Q: The target is a type VII toxin-antitoxin system MntA family adenylyltransferase antitoxin from an unclassified Pseudoalteromonas.

Target sequence: MIEKEKIIVQCLREKIPTLTLVYLFGSRADGSNTTKSDYDVAILTSQPLDNYQRFTIAQELAIRLDCDVDLVDLRQASTVLKMQVASTGRLLFGEKIEDDTFSAAAYSMYAHLQEQRRDVVDAYIQGVKDE

Starting nanobody, numbered sequentially: EVQLVESGGGLVQPGGSLRLSCAASGRTISDYIMGWFRQAPGQEREFVALISRSGSVTDYSDSAKGRFTISRDNAKNTVYLQMNSLKPEDTGVYFCAAIELGGGPRMYWGQGTQVTVSS

Here is the predicted structure of the unmutated complex.
Amino acid sequence: MIEKEKIIVQCLREKIPTLTLVYLFGSRADGSNTTKSDYDVAILTSQPLDNYQRFTIAQELAIRLDCDVDLVDLRQASTVLKMQVASTGRLLFGEKIEDDTFSAAAYSMYAHLQEQRRDVVDAYIQGVKDE
Amino acid sequence: EVQLVESGGGLVQPGGSLRLSCAASGRTISDYIMGWFRQAPGQEREFVALISRSGSVTDYSDSAKGRFTISRDNAKNTVYLQMNSLKPEDTGVYFCAAIELGGGPRMYWGQGTQVTVSS
Repeated sequence: MIEKEKIIVQCLREKIPTLTLVYLFGSRADGSNTTKSDYDVAILTSQPLDNYQRFTIAQELAIRLDCDVDLVDLRQASTVLKMQVASTGRLLFGEKIEDDTFSAAAYSMYAHLQEQRRDVVDAYIQGVKDE
Repeated sequence: EVQLVESGGGLVQPGGSLRLSCAASGRTISDYIMGWFRQAPGQEREFVALISRSGSVTDYSDSAKGRFTISRDNAKNTVYLQMNSLKPEDTGVYFCAAIELGGGPRMYWGQGTQVTVSS
């Protein structure tokens, strides 16, 4: 785990006692980033996190990283965003069972949503299924 | 890369049972969320069941809940779908899926096995 990722985890653990998961996602997770790319960070907590607290923590991370930070609260994230994090993100912190539970729940919610909207929405899974 | 081969499909009477198997090779399934999907002629592929990497979390579509059970045996690198109380509406091609998370969007599909429920 690289130095800036350690800073992210350390800061979040200090500020959020109920932190259960941290993911890095977006360009920093898939390696398409530049040196100026934002850090897209997603968190799960065992208790609700106040939106003002989350914003304040994101600003502190941005200062420490010298880079913009988007800090996503997975409790509040849309089904699509949860699925993006689960499928393309990289786990920086958390127990494997917590990661397994979140990831399975995210995919389950996404699969049910696709069932309800199959006449209207293109299948995201089909677009990325080929290996 | 993981390769998936489904088996156990066939023709069965309404009310009958079938057990589908999905044998994996190339990679162990212990790192994948596994699922079953089905496709009737002229329809989009639809979710049936999924099971978390450890097996601790399962979920089912409304039509499958109470009748179907997904399970995994990571030591045998195999996923199962036990289908009970089958109905004509369950007819279709059943696909096993492996869902790779963390680092890039990857879904791996088997070729499917036909299930036909009719008198």

A: All structures and binding effects here are inferred by computation, not measured.

Q: The first trial is I33L+L50Y+I99M+L101W. Binder I33 rests on target S103, L50 on target A104, Y107 and S108, I99 on target Y107, and L101 on target A86, S87 and S103. Should we expect the binder to improve?

A: No, expect a large decline, so the starting design remains the baseline. The variant has no reliable pose. Two large aromatic rings may crowd the interface, but no single substitution can be blamed.

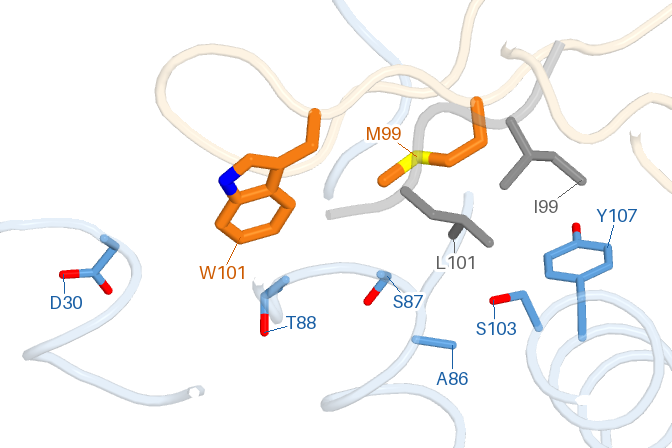
Binder L101W and I99M, laid onto the earlier pose near target A86, S87, S103 and Y107, with old side chains gray, new ones orange and target residues blue. These views use one predicted model apiece and draw its polar contacts as dashes; the text counts only contacts that most of the models share.

Q: Binder V57, in CDR2, lies against target T101 and A104. Is V57I likely to strengthen binding?

A: No, it probably weakens it, and the baseline stays. The binding position becomes uncertain, perhaps because there is little room for an extra carbon against this helix.

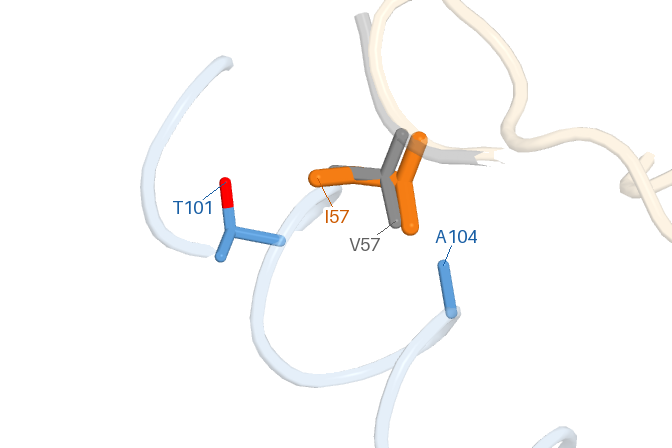
Binder V57I beside target T101 and A104.

Q: Next is D59E+I99L+L101F+R106Y. Binder D59 hydrogen-bonds to target S108 and H112, I99 and L101 sit as before, and R106 grazes target V128. Is this variant a stronger binder than the baseline, or a weaker one?

A: A much weaker one is predicted, and it is dropped. Without a dependable pose, the cause is unclear, though both this trial and the first alter binder I99 and put a ring at 101.

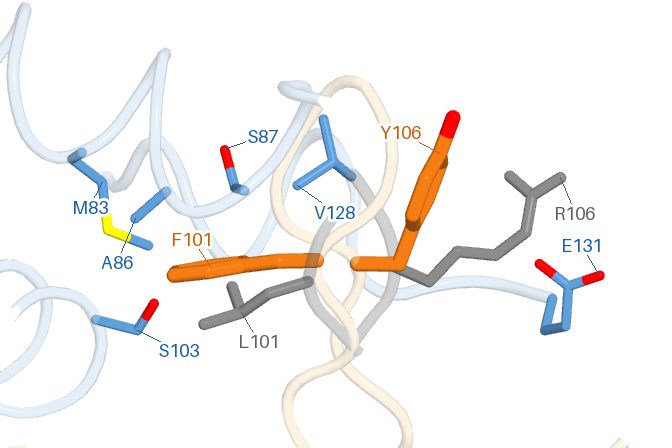
Binder L101F and R106Y, laid onto the earlier pose near target A86, S87, S103 and V128.

Q: Binder G103, in CDR3, only brushes target S87 and T88. How does G103H alter the interaction?

A: The predicted interaction is about the same, so glycine stays. Histidine merely skims target S87, apparently adding little, while binder W109 loses contact with target I125.

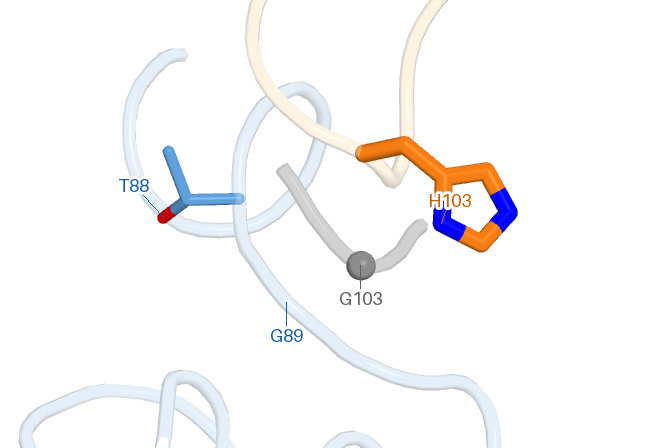
Binder G103H near target T88 and G89.

Q: Binder E100, in CDR3, has no lasting contact with the target. Characterise the effect of E100G.

A: Neutral: predicted binding hardly changes, and the baseline stands. The glycine backbone hydrogen-bonds to target Y107, but brings no evident benefit. The glutamate side chain seems dispensable.

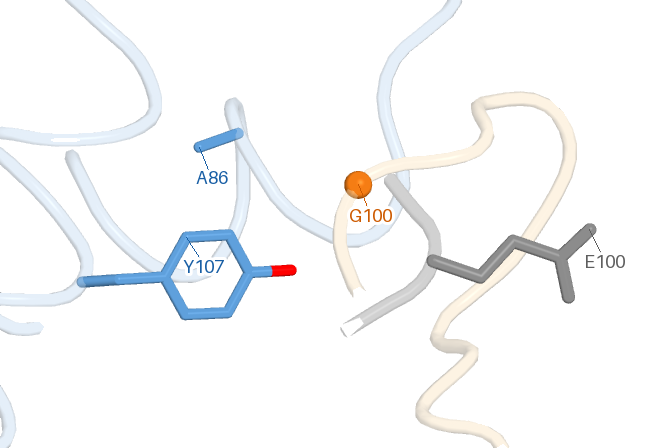
Binder E100G near target A86 and Y107.

Q: Binder P105, in CDR3, touches target V128. If we introduce P105F, should we expect an improvement?

A: Yes, a large improvement is expected, and this becomes the baseline. Phenylalanine settles against target M83 and Y107, and binder D59 gains packing on target H112, although binder M107 and W109 leave target I125. A larger hydrophobic side chain probably covers a greasy patch that proline does not reach.

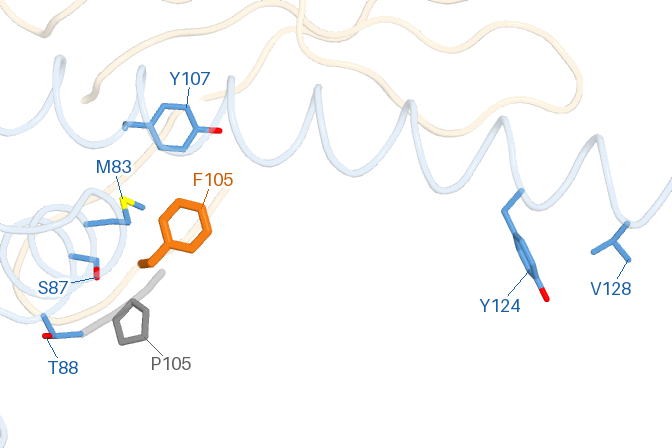
Binder P105F among target M83, Y107 and V128.

Q: Now S54Y+S56D+F105L+M107E. Binder S54 hydrogen-bonds to target D100, and S56 grazes target I97, D100 and T101. Binder F105 has the contacts just described, and M107 brushes target Y107. Is this likely to strengthen binding?

A: Yes, likely, and all four enter the baseline. Binder Y54 keeps the backbone bond to target D100 and lies across K96, I97 and D100. Binder D56 touches target I97 and hydrogen-bonds to T101, despite the like charge of nearby D100. Binder L105 meets target M83, Y107 and Y110, while binder E107 packs against and hydrogen-bonds to target Y107. Broader packing and new polar bonds may both help, but this trial cannot separate them.

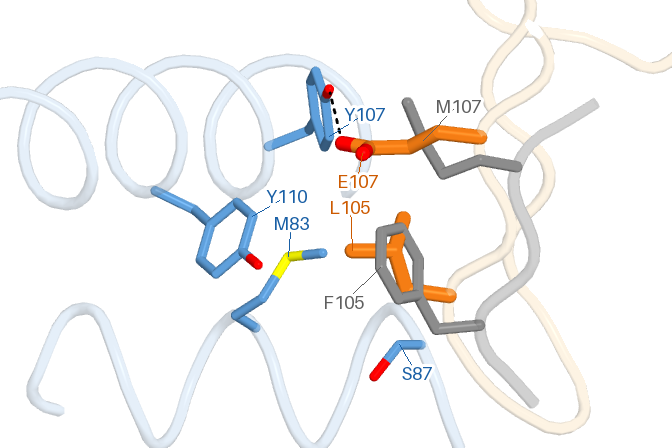
Binder F105L and M107E near target M83, Y107 and Y110.

Q: Binder I99, in CDR3, rests on target Y107. Is the I99F variant stronger than the baseline, or weaker?

A: Far weaker, by prediction, so isoleucine stays. The ring still touches target Y107, but binder E107 loses its hold on that tyrosine, and binder L105 loses target Y110. The added bulk probably displaces its neighbours.

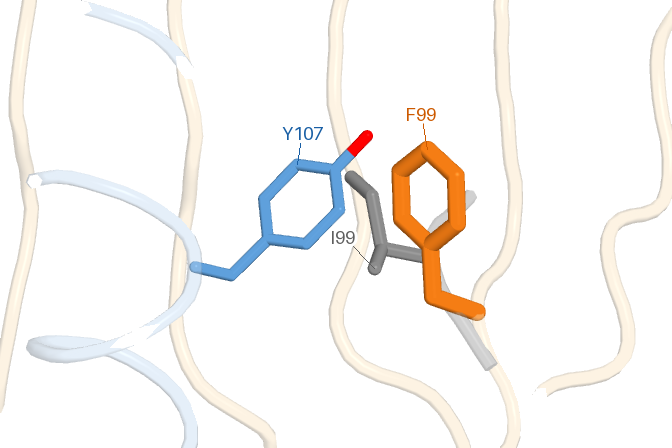
Binder I99F beside target Y107.

Q: Binder R53, in CDR2, forms salt bridges with target D99 and D100, and also meets D100 through packing and a backbone hydrogen bond. State how R53M alters the interaction.

A: It leaves the modelled interaction essentially unaltered, and is not adopted. Methionine gives up the salt bridges but keeps the packing and backbone bond, while binder L105 slips off target Y110. The charge appears optional, perhaps because salt bridges exposed to water often contribute little.

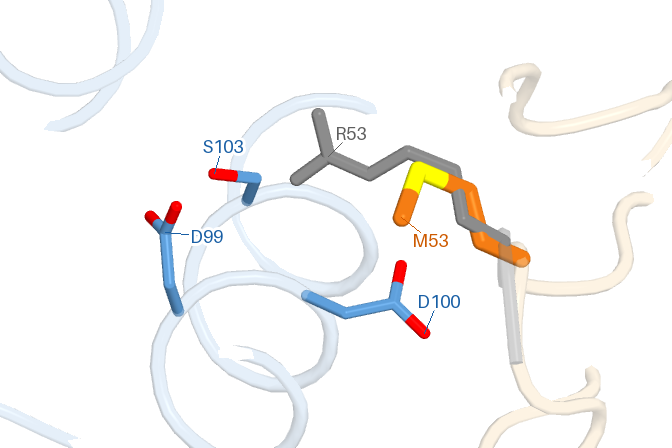
Binder R53M near target D99, D100 and S103.

Q: Its neighbour, binder S52, hydrogen-bonds to target D100. What is the effect of S52H?

A: Strongly unfavourable: predicted binding suffers, and serine stays. Histidine presses on target T101 and A104 without making the D100 bond. Binder I33 loses target S103, R53 loses target D99, and D56 loses target I97. A small hydroxyl side chain probably lets the loop sit close, where a ring pushes it aside.

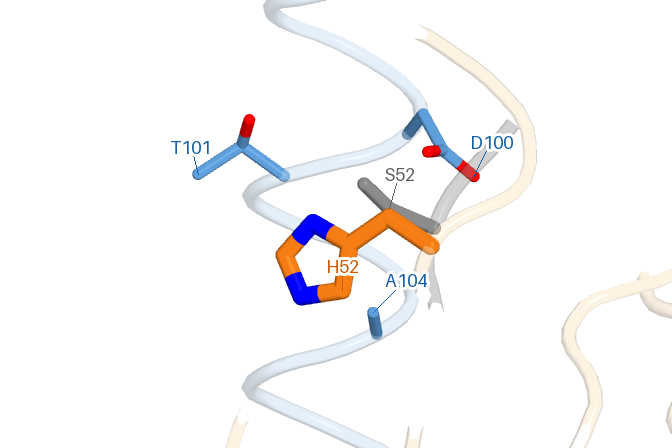
Binder S52H near target D100, T101 and A104.

Q: Binder L105 contacts target M83, Y107 and Y110. Should we expect L105F to improve the binder?

A: No, expect no meaningful change, so the baseline keeps leucine. Phenylalanine retains those contacts and adds target S87, and the backbone of binder G102 bonds to that of target A86. Either hydrophobic residue seems adequate, suggesting that the earlier four-substitution gain comes from positions 54, 56 or 107 of the binder.

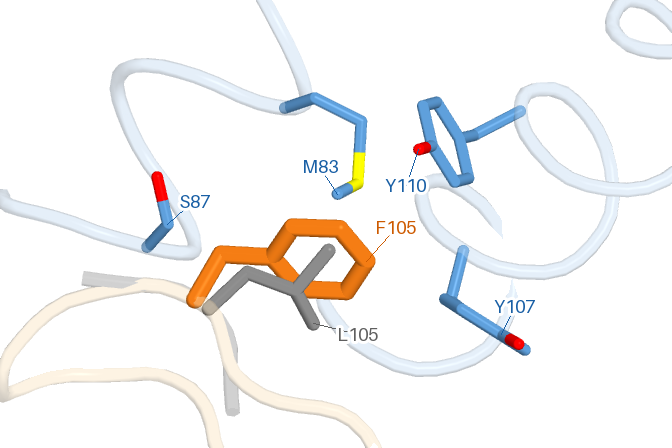
Binder L105F among target M83, S87, Y107 and Y110.

Q: Binder L50, in CDR2, sits on target A104, Y107 and S108. Is L50I likely to strengthen binding?

A: No, it is probably neutral, and leucine stays. Isoleucine reaches the same residues, though binder E107 no longer packs against target Y107. The site seems to accept either shape at this size.

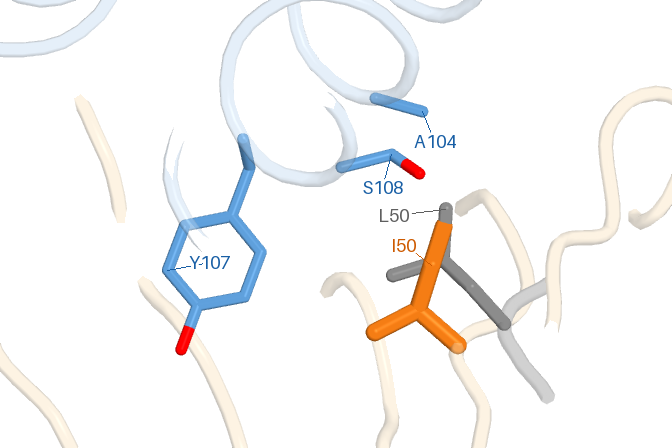
Binder L50I against target A104, Y107 and S108.

Q: Consider S52R+G55L+V57H+D59R, all in CDR2. Binder S52 bonds to target D100, G55 skims that same residue, V57 rests on target T101 and A104, and D59 hydrogen-bonds to target S108. Stronger than the baseline, or weaker?

A: Much weaker is the prediction, and none is kept. No trustworthy pose emerges. Every substitution adds bulk, so crowding is plausible, consistent with the separate trials at binder positions 52 and 57.

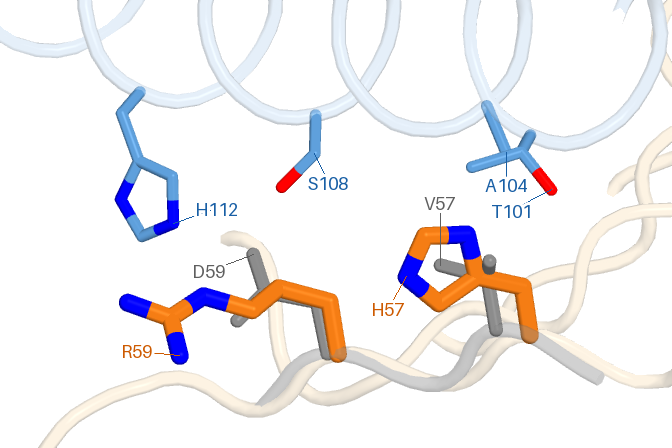
Binder D59R and V57H, laid onto the earlier pose near target T101, A104, S108 and H112.

Q: Next is E100R+G102R+L105F+R106K, all in CDR3. Binder E100 and R106 have no persistent target contacts, G102 makes a backbone-to-backbone bond with target S87, and L105 touches target M83, Y107 and Y110. How does this alter the interaction?

A: The predicted interaction is enhanced, making this the baseline. Binder R102 packs against target Y23 and A86, hydrogen-bonds to the backbone of target V85, A86 and G89, and forms a salt bridge with target D99. Binder F105 adds target I125, while R100 and K106 make no steady contact. Elsewhere, binder I33 gains target Y107, and binder E44 bonds to the backbone of target E115.

Arginine suits a site offering backbone oxygens and an acid. Since L105F alone is neutral, G102R is the likeliest contributor, but no trial isolates it.

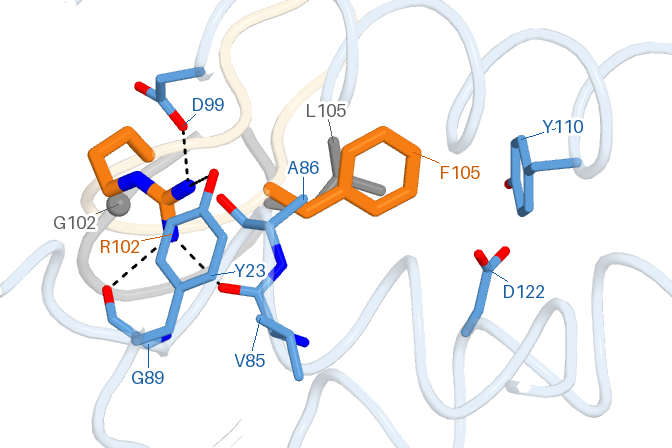
Binder L105F and G102R near target Y23, V85, A86, G89, D99 and Y110.

Q: Now L50I+D56F+I99L+F105W. Binder L50 touches target Y107 and S108, D56 target I97, I99 target Y107, and F105 target M83, Y107, Y110 and I125. Characterise the effect.

A: Very unfavourable in the prediction, so the baseline holds. Most contacts survive, and binder I50 adds target A104. However, binder W105 misses target I125, I33 loses target Y107, and E44 loses its bond to target E115. These shifts do not clearly explain so large a drop. L50I alone is neutral in an earlier design, so suspicion falls on the other three.

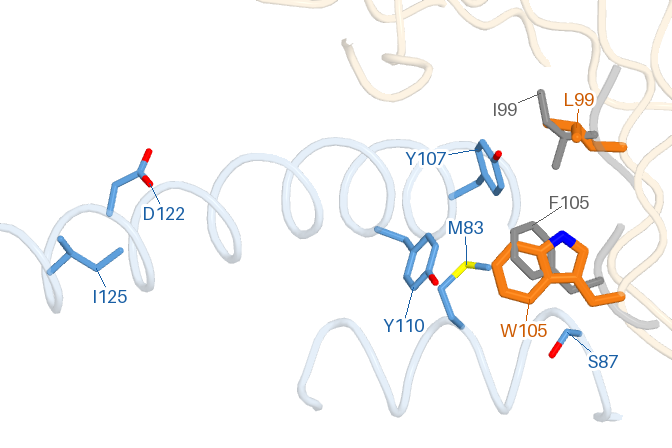
Binder F105W and I99L near target M83, Y107, Y110 and I125.

Q: Take I33L+L101V+R102G+F105P. Binder I33 contacts target S103, A104 and Y107, and L101 contacts target M83, A86 and S103. Binder R102 and F105 sit as just described. Should we expect an improvement?

A: No, expect a steep decline, and the baseline is retained. Binder L33 keeps only target A104, V101 hardly reaches the target, G102 makes only backbone bonds, and P105 shifts to target S87 and T88. A new salt bridge between binder E46 and target R118 evidently does not compensate. Lost packing and the missing arginine probably both matter, in unknown shares.

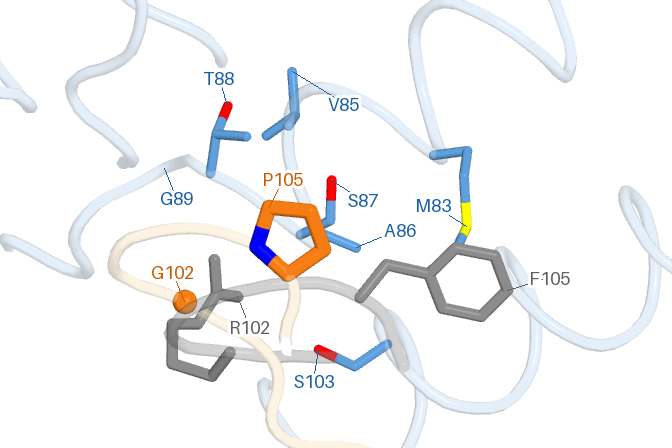
Binder R102G and F105P near target M83, V85, A86, S87, T88 and G89.

Q: Which design comes out best overall?

A: The one carrying S54Y+S56D+E100R+G102R+P105F+R106K+M107E. It is predicted to bind far better than the start, with a confidently modelled interface.

Final sequence: EVQLVESGGGLVQPGGSLRLSCAASGRTISDYIMGWFRQAPGQEREFVALISRYGDVTDYSDSAKGRFTISRDNAKNTVYLQMNSLKPEDTGVYFCAAIRLRGGFKEYWGQGTQVTVSS

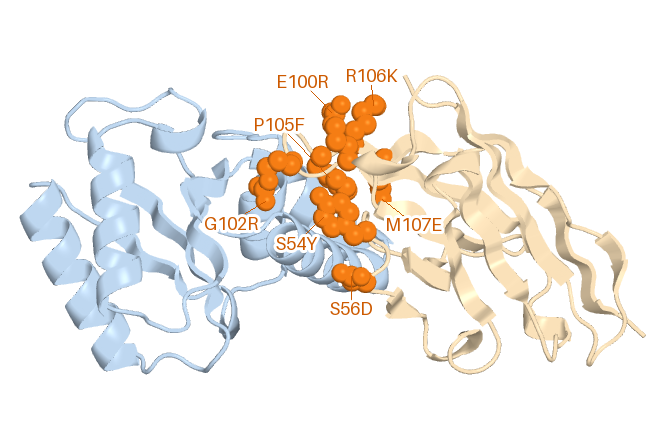
The final complex, with the target pale blue, the binder pale orange and side chains that differ from the start as orange spheres.

Q: What does this target want from a binder?

A: The predictions favor hydrophobic cover around target Y107 and M83. The clearest gain comes from binder position 105, where phenylalanine and leucine do about equally well and proline does poorly. Binder I33, I99, L101 and leucine or isoleucine at 50 supply aliphatic packing, with framework F37 and F47 covering target A111.

Around the target's acidic D99 and D100, they favor a small hydrogen-bonding serine at binder 52 and a compact valine at 57, while the charge at 53 is optional. Binder Y54, D56, E107 and R102 are worth keeping, especially the arginine reaching target D99 and the backbone around A86, though each is supported only in combination. Binder positions 100 and 103 seem tolerant of the changes tried.

The main thing to avoid is extra bulk where the fit already looks close, at binder 52, 57 and 99. Aromatic rings at 50 or 101 and tryptophan at 105 also warrant caution, although they appear only alongside other substitutions.